# Varying a minibinder against a peptidase M24 domain

The target is a peptidase M24 domain-containing protein from Alphaproteobacteria.

Target sequence: MSALEAETWELEKAAQAAAFAAVRPGVPCEEVDAAARDVLTAAGLGPDYTLPGLPHRTGHGIGLSIHEPAYLVRGDTTPLQPGMCFSNEPMIVHPERFGVRLEDHFHVTETGAAWFTEPQTALERPFA

Starting binder sequence: RPRPPIPKDSPSLTIIEWPSPDYFVERTAFRDADGERWLRIARYPRSAKSEDDALEIEDEELP

Backbone model:
Amino acid sequence: MSALEAETWELEKAAQAAAFAAVRPGVPCEEVDAAARDVLTAAGLGPDYTLPGLPHRTGHGIGLSIHEPAYLVRGDTTPLQPGMCFSNEPMIVHPERFGVRLEDHFHVTETGAAWFTEPQTALERPFA
Amino acid sequence: RPRPPIPKDSPSLTIIEWPSPDYFVERTAFRDADGERWLRIARYPRSAKSEDDALEIEDEELP
Repeated sequence: MSALEAETWELEKAAQAAAFAAVRPGVPCEEVDAAARDVLTAAGLGPDYTLPGLPHRTGHGIGLSIHEPAYLVRGDTTPLQPGMCFSNEPMIVHPERFGVRLEDHFHVTETGAAWFTEPQTALERPFA
Repeated sequence: RPRPPIPKDSPSLTIIEWPSPDYFVERTAFRDADGERWLRIARYPRSAKSEDDALEIEDEELP
């Protein structure tokens, strides 16, 4: 694993964790995306949608959707409510070099968020 | 051996690489519905817009 890969992996975990920590009832979906994106900006990536950085939405709603699914993306002002479920999958891209997307899923609780499964903590080693 | 579907809302980890100016590769680690670990290696043209545009997909069961 190169130094770039190791640094990007730590940022990926940090960005996903920041998005998770931002989840509470009433928070607009876009603020969850902003939390992940701010981690990258603080590390000197981006800003906004500039590469290297986070070029896509942080996640999307999963499960039942009656009309339009909510997205963890800038511009989606849908307030989070208990019972909503989302993917949390910020994608960090260094063009022509390396990209990573760690995807785990959570649901909104009365006070915050809970993971459906514990977030993955290590890169798999199919690359040796 | 049948190709396992990636469960729609399951955890995964994808590494993206650009080994060529003509295509990029996604390496996705995931678990199937039975809990078995897999590595999917998918090769895409640079113009790809969806998973349906893959040029080649290989799956390898991990220990």

All structures and outcomes here are computed predictions, and none has been tested in the laboratory.

## The loop leading into the first strand

The first variant carries Lys8→Gln, in the loop before the binder's first strand, where the lysine makes no steady contact with the target. Once this variant is adopted, the binder is predicted to bind about as before, so the starting design remains the running best. Gln8 rests against the target's Ile62, while the binder's Asp9 lets go of that residue. One contact seems simply to replace another.

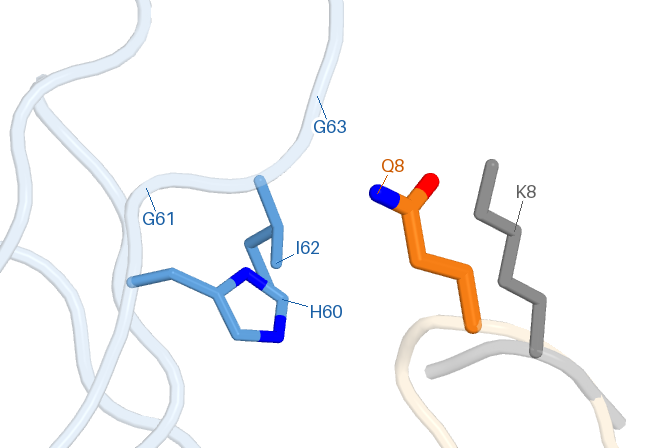
Lys8→Gln beside the target's Ile62 and Gly63, with the old side chain in gray, the new one in orange and target residues in blue. Only one of the repeated predictions is pictured each time, with dashes for its possible hydrogen bonds; the text follows the consensus of the predictions, so the two can differ.

Asp9→Thr changes the next binder residue, which lies against the target's Ile62 and hydrogen-bonds through its backbone to the target's His105. Evaluated for its effect on predicted binding, the mutation is neutral and is not kept. Thr9 preserves both interactions and also packs against His105, to which the backbone of the binder's Lys8 now bonds. These additions apparently count for little here.

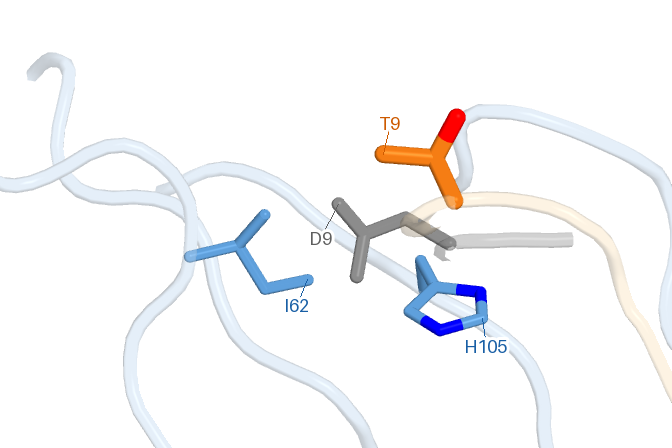
Asp9→Thr with the target's Ile62 and His105.

## The two ends of the first strand

Trp18→Phe alters the loop just past the strand, where the binder's tryptophan lies against the target's Val93, Glu96, Arg97 and Phe98. With Phe18 in place, the binder is predicted to outperform the running best, and this variant takes over. The smaller ring reaches the same residues. Elsewhere, the binder's Pro11 meets the target's Gln120, and its Ile15 loses the target's Phe98. A compact, nonpolar ring may fit this site more easily, though the contacts alone do not explain the gain.

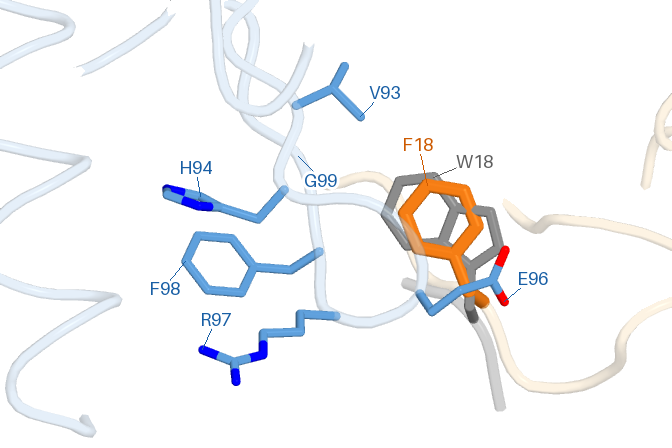
Trp18→Phe among the target's Val93, Glu96, Arg97 and Phe98.

Ser12→Thr sits at the start of the strand. The binder's serine pairs backbone to backbone with the target's Glu103, makes a further hydrogen bond to it, and bonds through its backbone to the target's Gln120. With this mutation, predicted affinity stays about where it is, and the running best is unchanged. Threonine also has a hydroxyl and keeps all these bonds, which probably accounts for the tie. The binder's Asp9 slips off the target's Ile62.

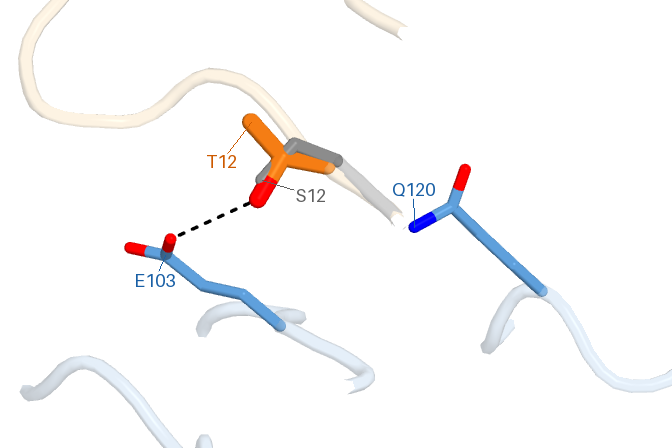
Ser12→Thr with the target's Glu103 and Gln120.

Asp9→Thr/Ser12→Thr combines those mutations on the Phe18 binder, replacing the aspartate that touches the target's Ile62 and His105 and the serine bonded to its Glu103 and Gln120. The double substitution enhances predicted affinity and becomes the running best. Thr9 keeps the backbone bond to His105 and trades Ile62 for packing against the target's His105 and Phe116, while Thr12 bonds as serine did. Threonine's branched side chain favors an extended backbone, so the pair may steady this stretch. Neither helped alone, although Thr9 was tried only alongside Trp18, so the credit goes to the combination.

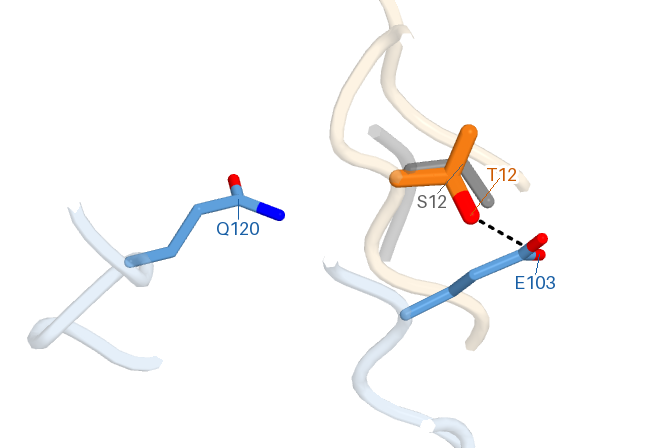
Ser12→Thr, from the Asp9→Thr/Ser12→Thr variant, beside the target's Glu103 and Gln120.

Lys8→Arg returns to the binder's loop lysine, which in the running best leans on the target's Ile62. Once arginine is adopted, the binder is expected to bind much as before, so lysine stays. Arg8 lies against the target's Gly63 and bonds through its backbone to the target's His105. As with glutamine, the contacts shift without benefit, suggesting a loosely held position.

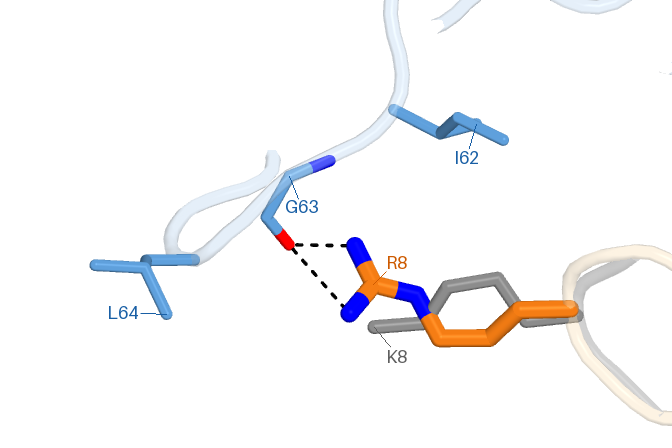
Lys8→Arg near the target's Ile62, Gly63 and Leu64.

## Along the first strand and its neighbors

Ile16→Leu/Arg46→Asp changes a strand residue and a distant loop residue of the binder. Ile16 packs against the target's Met91 and Gly99 and pairs with the Gly99 backbone, while Arg46 forms a salt bridge with the target's Glu96. The computed verdict on binding is unfavorable, and the pair is dropped. Leu16 keeps its hold on Gly99 but moves from Met91 to the target's Val93, and Asp46 has no steady contact. Replacing a positive partner of Glu96 with a negative charge is a plausible cause, though this variant cannot separate the mutations.

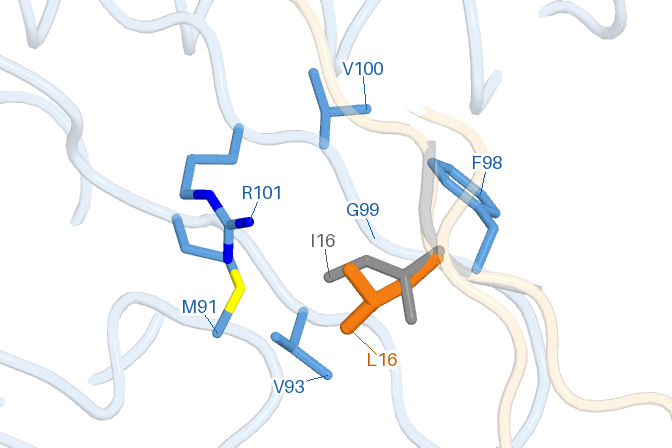
Ile16→Leu among the target's Met91, Val93 and Gly99.

Thr12→Lys/Glu17→Phe replaces the binder threonine bonded to the target's Glu103 and Gln120, along with a strand glutamate that has no lasting target contact. With both in place, the binder is predicted to underperform the running best, and neither is kept. Lys12 retains the backbone bonds, packs against Glu103 and forms a salt bridge with it in place of the hydroxyl's hydrogen bond. Phe17 finds no partner. The cost may come from pinning down a flexible lysine or from leaving a nonpolar ring exposed. Either way, a new salt bridge does not guarantee a better design.

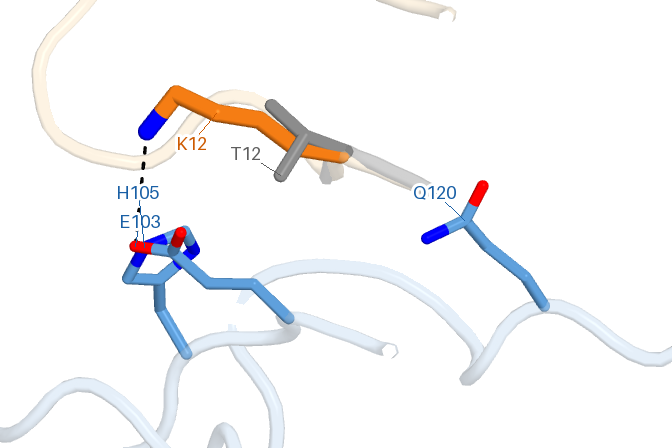
Thr12→Lys with the target's Glu103, His105 and Gln120.

In Leu13→Trp/Arg37→Lys, the binder's leucine starts out nestled against the target's Trp9, Leu102 and Leu123, while Arg37, on the binder's third strand, has no steady target contact. With these mutations, affinity will probably decrease, so the running best stands. Trp13 keeps Trp9 and Leu102 but leaves Leu123 for the target's Glu124 and Pro126. The binder's Lys37, Ala29 and Arg31 meet the target's Phe127, and Ala29 also meets Pro126, but the binder's Ile15 loses the target's Val100 and Phe127. The bulky indole may force a rearrangement that sacrifices good hydrophobic packing, although Lys37 could contribute.

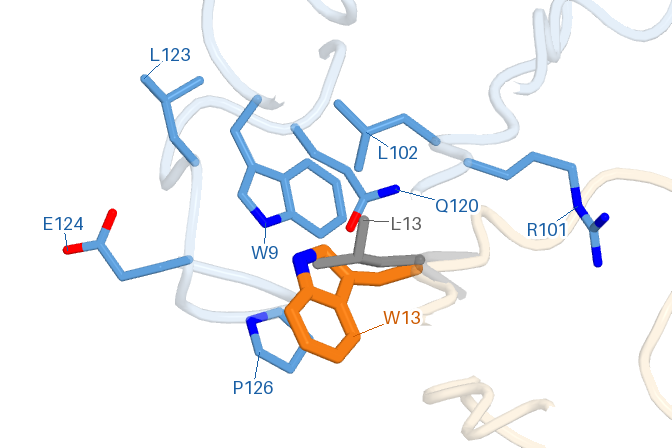
Leu13→Trp among the target's Trp9, Leu102, Leu123, Glu124 and Pro126.

Ile16→Ala trims the binder side chain that lies against the target's Met91 and Gly99. The substitution is neutral for predicted affinity and is not carried forward. Ala16 loses Met91 but still touches Gly99 and pairs with its backbone. This suggests that the main chain does most of the work at this position.

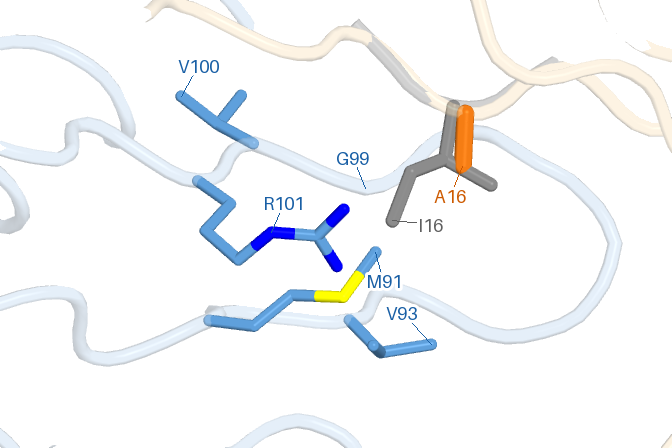
Ile16→Ala near the target's Met91, Val93 and Gly99.

Phe18→His swaps the binder ring that, in the running best, rests on the target's Glu96, Arg97 and Phe98. Once histidine is adopted, the binder is predicted to bind far more loosely, and Phe18 stays. His18 still touches Glu96 and Arg97 but loses Phe98, and the salt bridge from the binder's Arg46 to Glu96 disappears. Tryptophan and phenylalanine both reach Phe98, so a smaller, more polar ring probably offers too little hydrophobic surface to anchor this end of the strand.

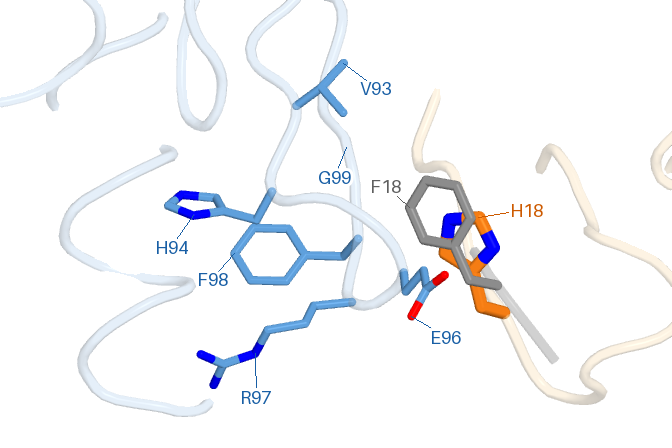
Phe18→His beside the target's Glu96, Arg97 and Phe98.

Ile15→Met/Arg37→Ala changes the binder's strand isoleucine, packed against the target's Val100 and Phe127, and the arginine that has no steady target contact. The predicted effect on binding is unfavorable, and the variant is set aside. Met15 touches the same residues and Ala37 touches none, so the contacts offer no explanation. Flexible methionine may brace the strand less well than isoleucine, or Arg37 may support the binder's own fold.

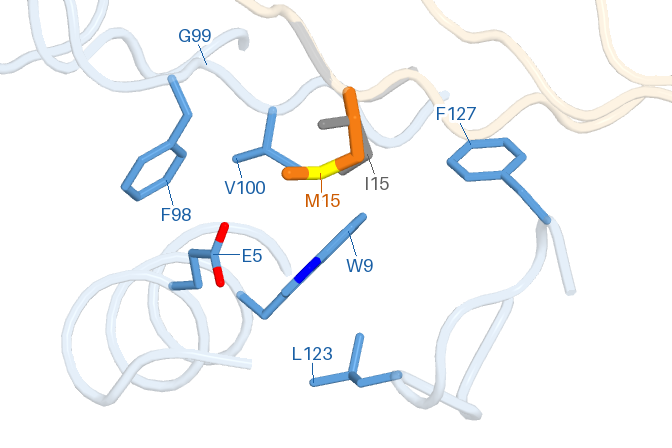
Ile15→Met with the target's Val100, Phe127 and nearby residues.

Ile16→Leu now appears alone, again replacing the binder isoleucine that touches the target's Met91 and Gly99. With it in place, the binder roughly matches the running best in predicted binding, and isoleucine is retained. Leu16 again shifts from Met91 to the target's Val93 and keeps the backbone pairing, while the binder's Thr14 gains a hydrogen bond to the target's Arg101. Since leucine alone is tolerated, Arg46→Asp is the likely source of the earlier pair's loss.

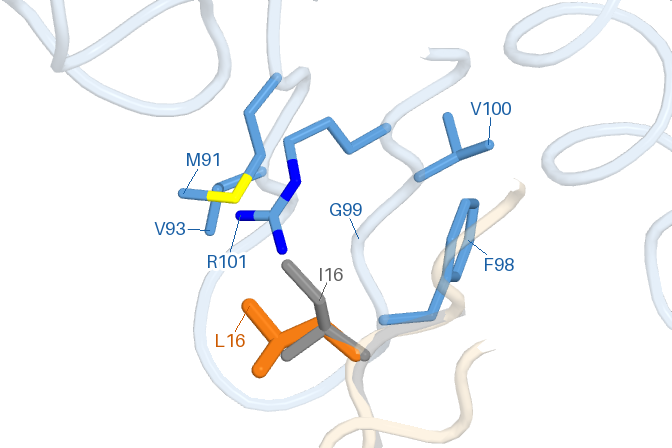
Ile16→Leu on its own, among the target's Met91, Val93 and Gly99.

## The flanking loops and the second strand

Ser10→Glu/Phe18→Lys alters a binder serine that only grazes the target's Glu103 and His105, and the ring lying on its Glu96, Arg97 and Phe98. With this pair, affinity will probably fall steeply, and both mutations are discarded. Glu10 stays as peripheral as serine, while Lys18 touches only Glu96, without a salt bridge. New packing of the binder's Pro11 against the target's Asp104 and Thr117 does not compensate. The histidine result makes the loss of Phe18 the likelier cause, though a negative charge near Glu103 may add to it.

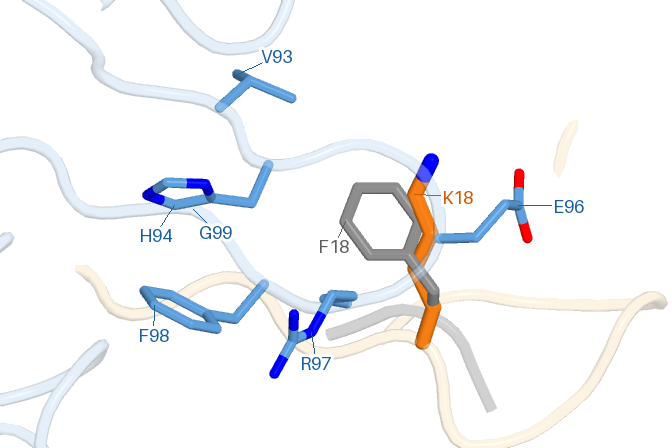
Phe18→Lys beside the target's Glu96, Arg97 and Phe98.

Ala29→Lys lengthens a residue on the binder's second strand that has no steady contact with the target. The substitution enhances predicted affinity, and the variant becomes the running best. Lys29 hydrogen-bonds to the backbone of Ala128, the last residue of the target chain. Its long, positively charged side chain probably suits the backbone oxygens there, adding a contact without disturbing the first strand.

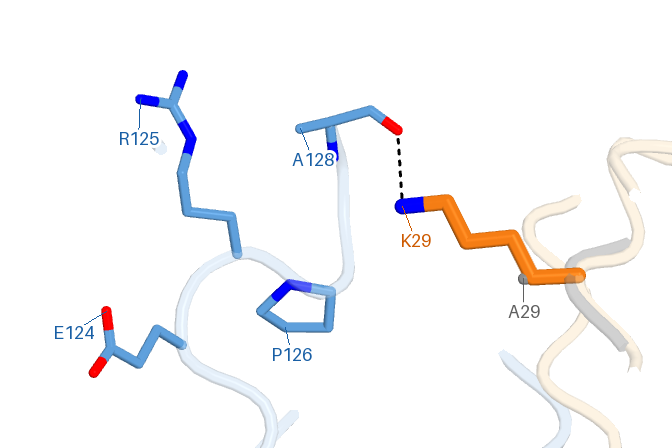
Ala29→Lys near the target's Arg125, Pro126 and Ala128.

Lys8→Gln/Ser10→Leu changes the binder's loop lysine, now bonded through its backbone to the target's His105, and the serine that brushes that same histidine. Once this variant is adopted, the binder is predicted to bind more loosely, so it is not kept. Gln8 retains the backbone bond, packs against the target's Ile62 and bonds to its Gly63 backbone, and the binder's Lys29 gains a bond to the target's Arg125 backbone. These gains do not explain the loss. Leu10 hardly reaches His105, and since Gln8 was neutral in the starting design, a poorly buried leucine is a reasonable but unproven suspect.

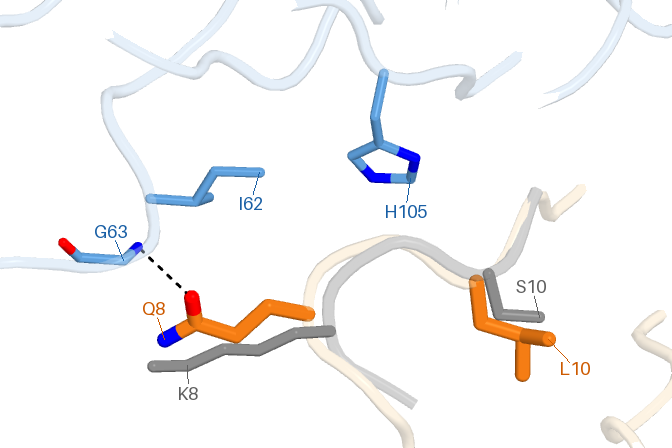
Lys8→Gln/Ser10→Leu with the target's Ile62, Gly63 and His105.

## What this target wants from a binder

The best design overall carries Asp9→Thr/Ser12→Thr/Trp18→Phe/Ala29→Lys. It is predicted to bind far better than the starting design, with a confidently modelled interface.

Final binder sequence: RPRPPIPKTSPTLTIIEFPSPDYFVERTKFRDADGERWLRIARYPRSAKSEDDALEIEDEELP

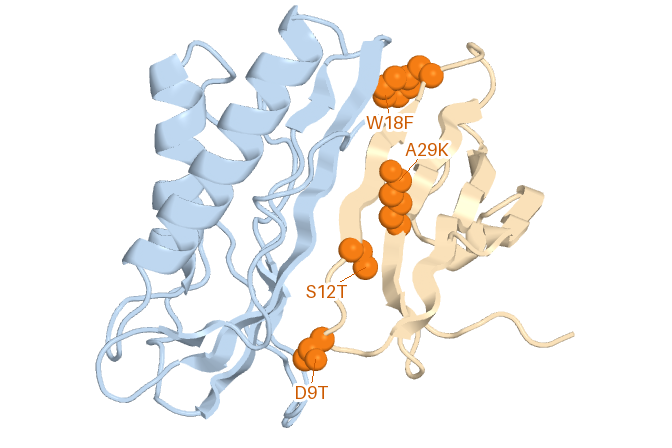
The final complex, with the target in pale blue, the binder in pale orange and the side chains that differ from the start as orange spheres.

The predictions favor a binder strand that pairs with the target's own, with binder residues 12, 14 and 16 bonding backbone to backbone with the target's Glu103, Arg101 and Gly99. Between them, the binder's Leu13 packs against the target's Trp9, Leu102, Leu123 and Pro126, and its Ile15 against Val100, Pro126 and Phe127. Medium-sized aliphatic side chains look safest at these positions, since tryptophan at 13 and methionine at 15 each appear in a poorer double variant. Position 16 is more forgiving, accepting isoleucine, leucine or alanine.

Past the strand, the predictions favor phenylalanine at binder position 18, against the target's Glu96, Arg97 and Phe98, with the binder's Arg46 bridging to Glu96. At the other end they favor threonines at 9 and 12 together, while position 8 accepts lysine, glutamine or arginine. From the second strand, the binder's Lys29 reaches the target's Ala128, and its Glu26, never varied, forms a salt bridge with the target's Arg101.

The predictions argue most strongly against a polar or charged residue at binder position 18, and also against a negative charge at 46. More tentatively, they discourage large nonpolar side chains at 10 and 17, where there is little target surface to bury them.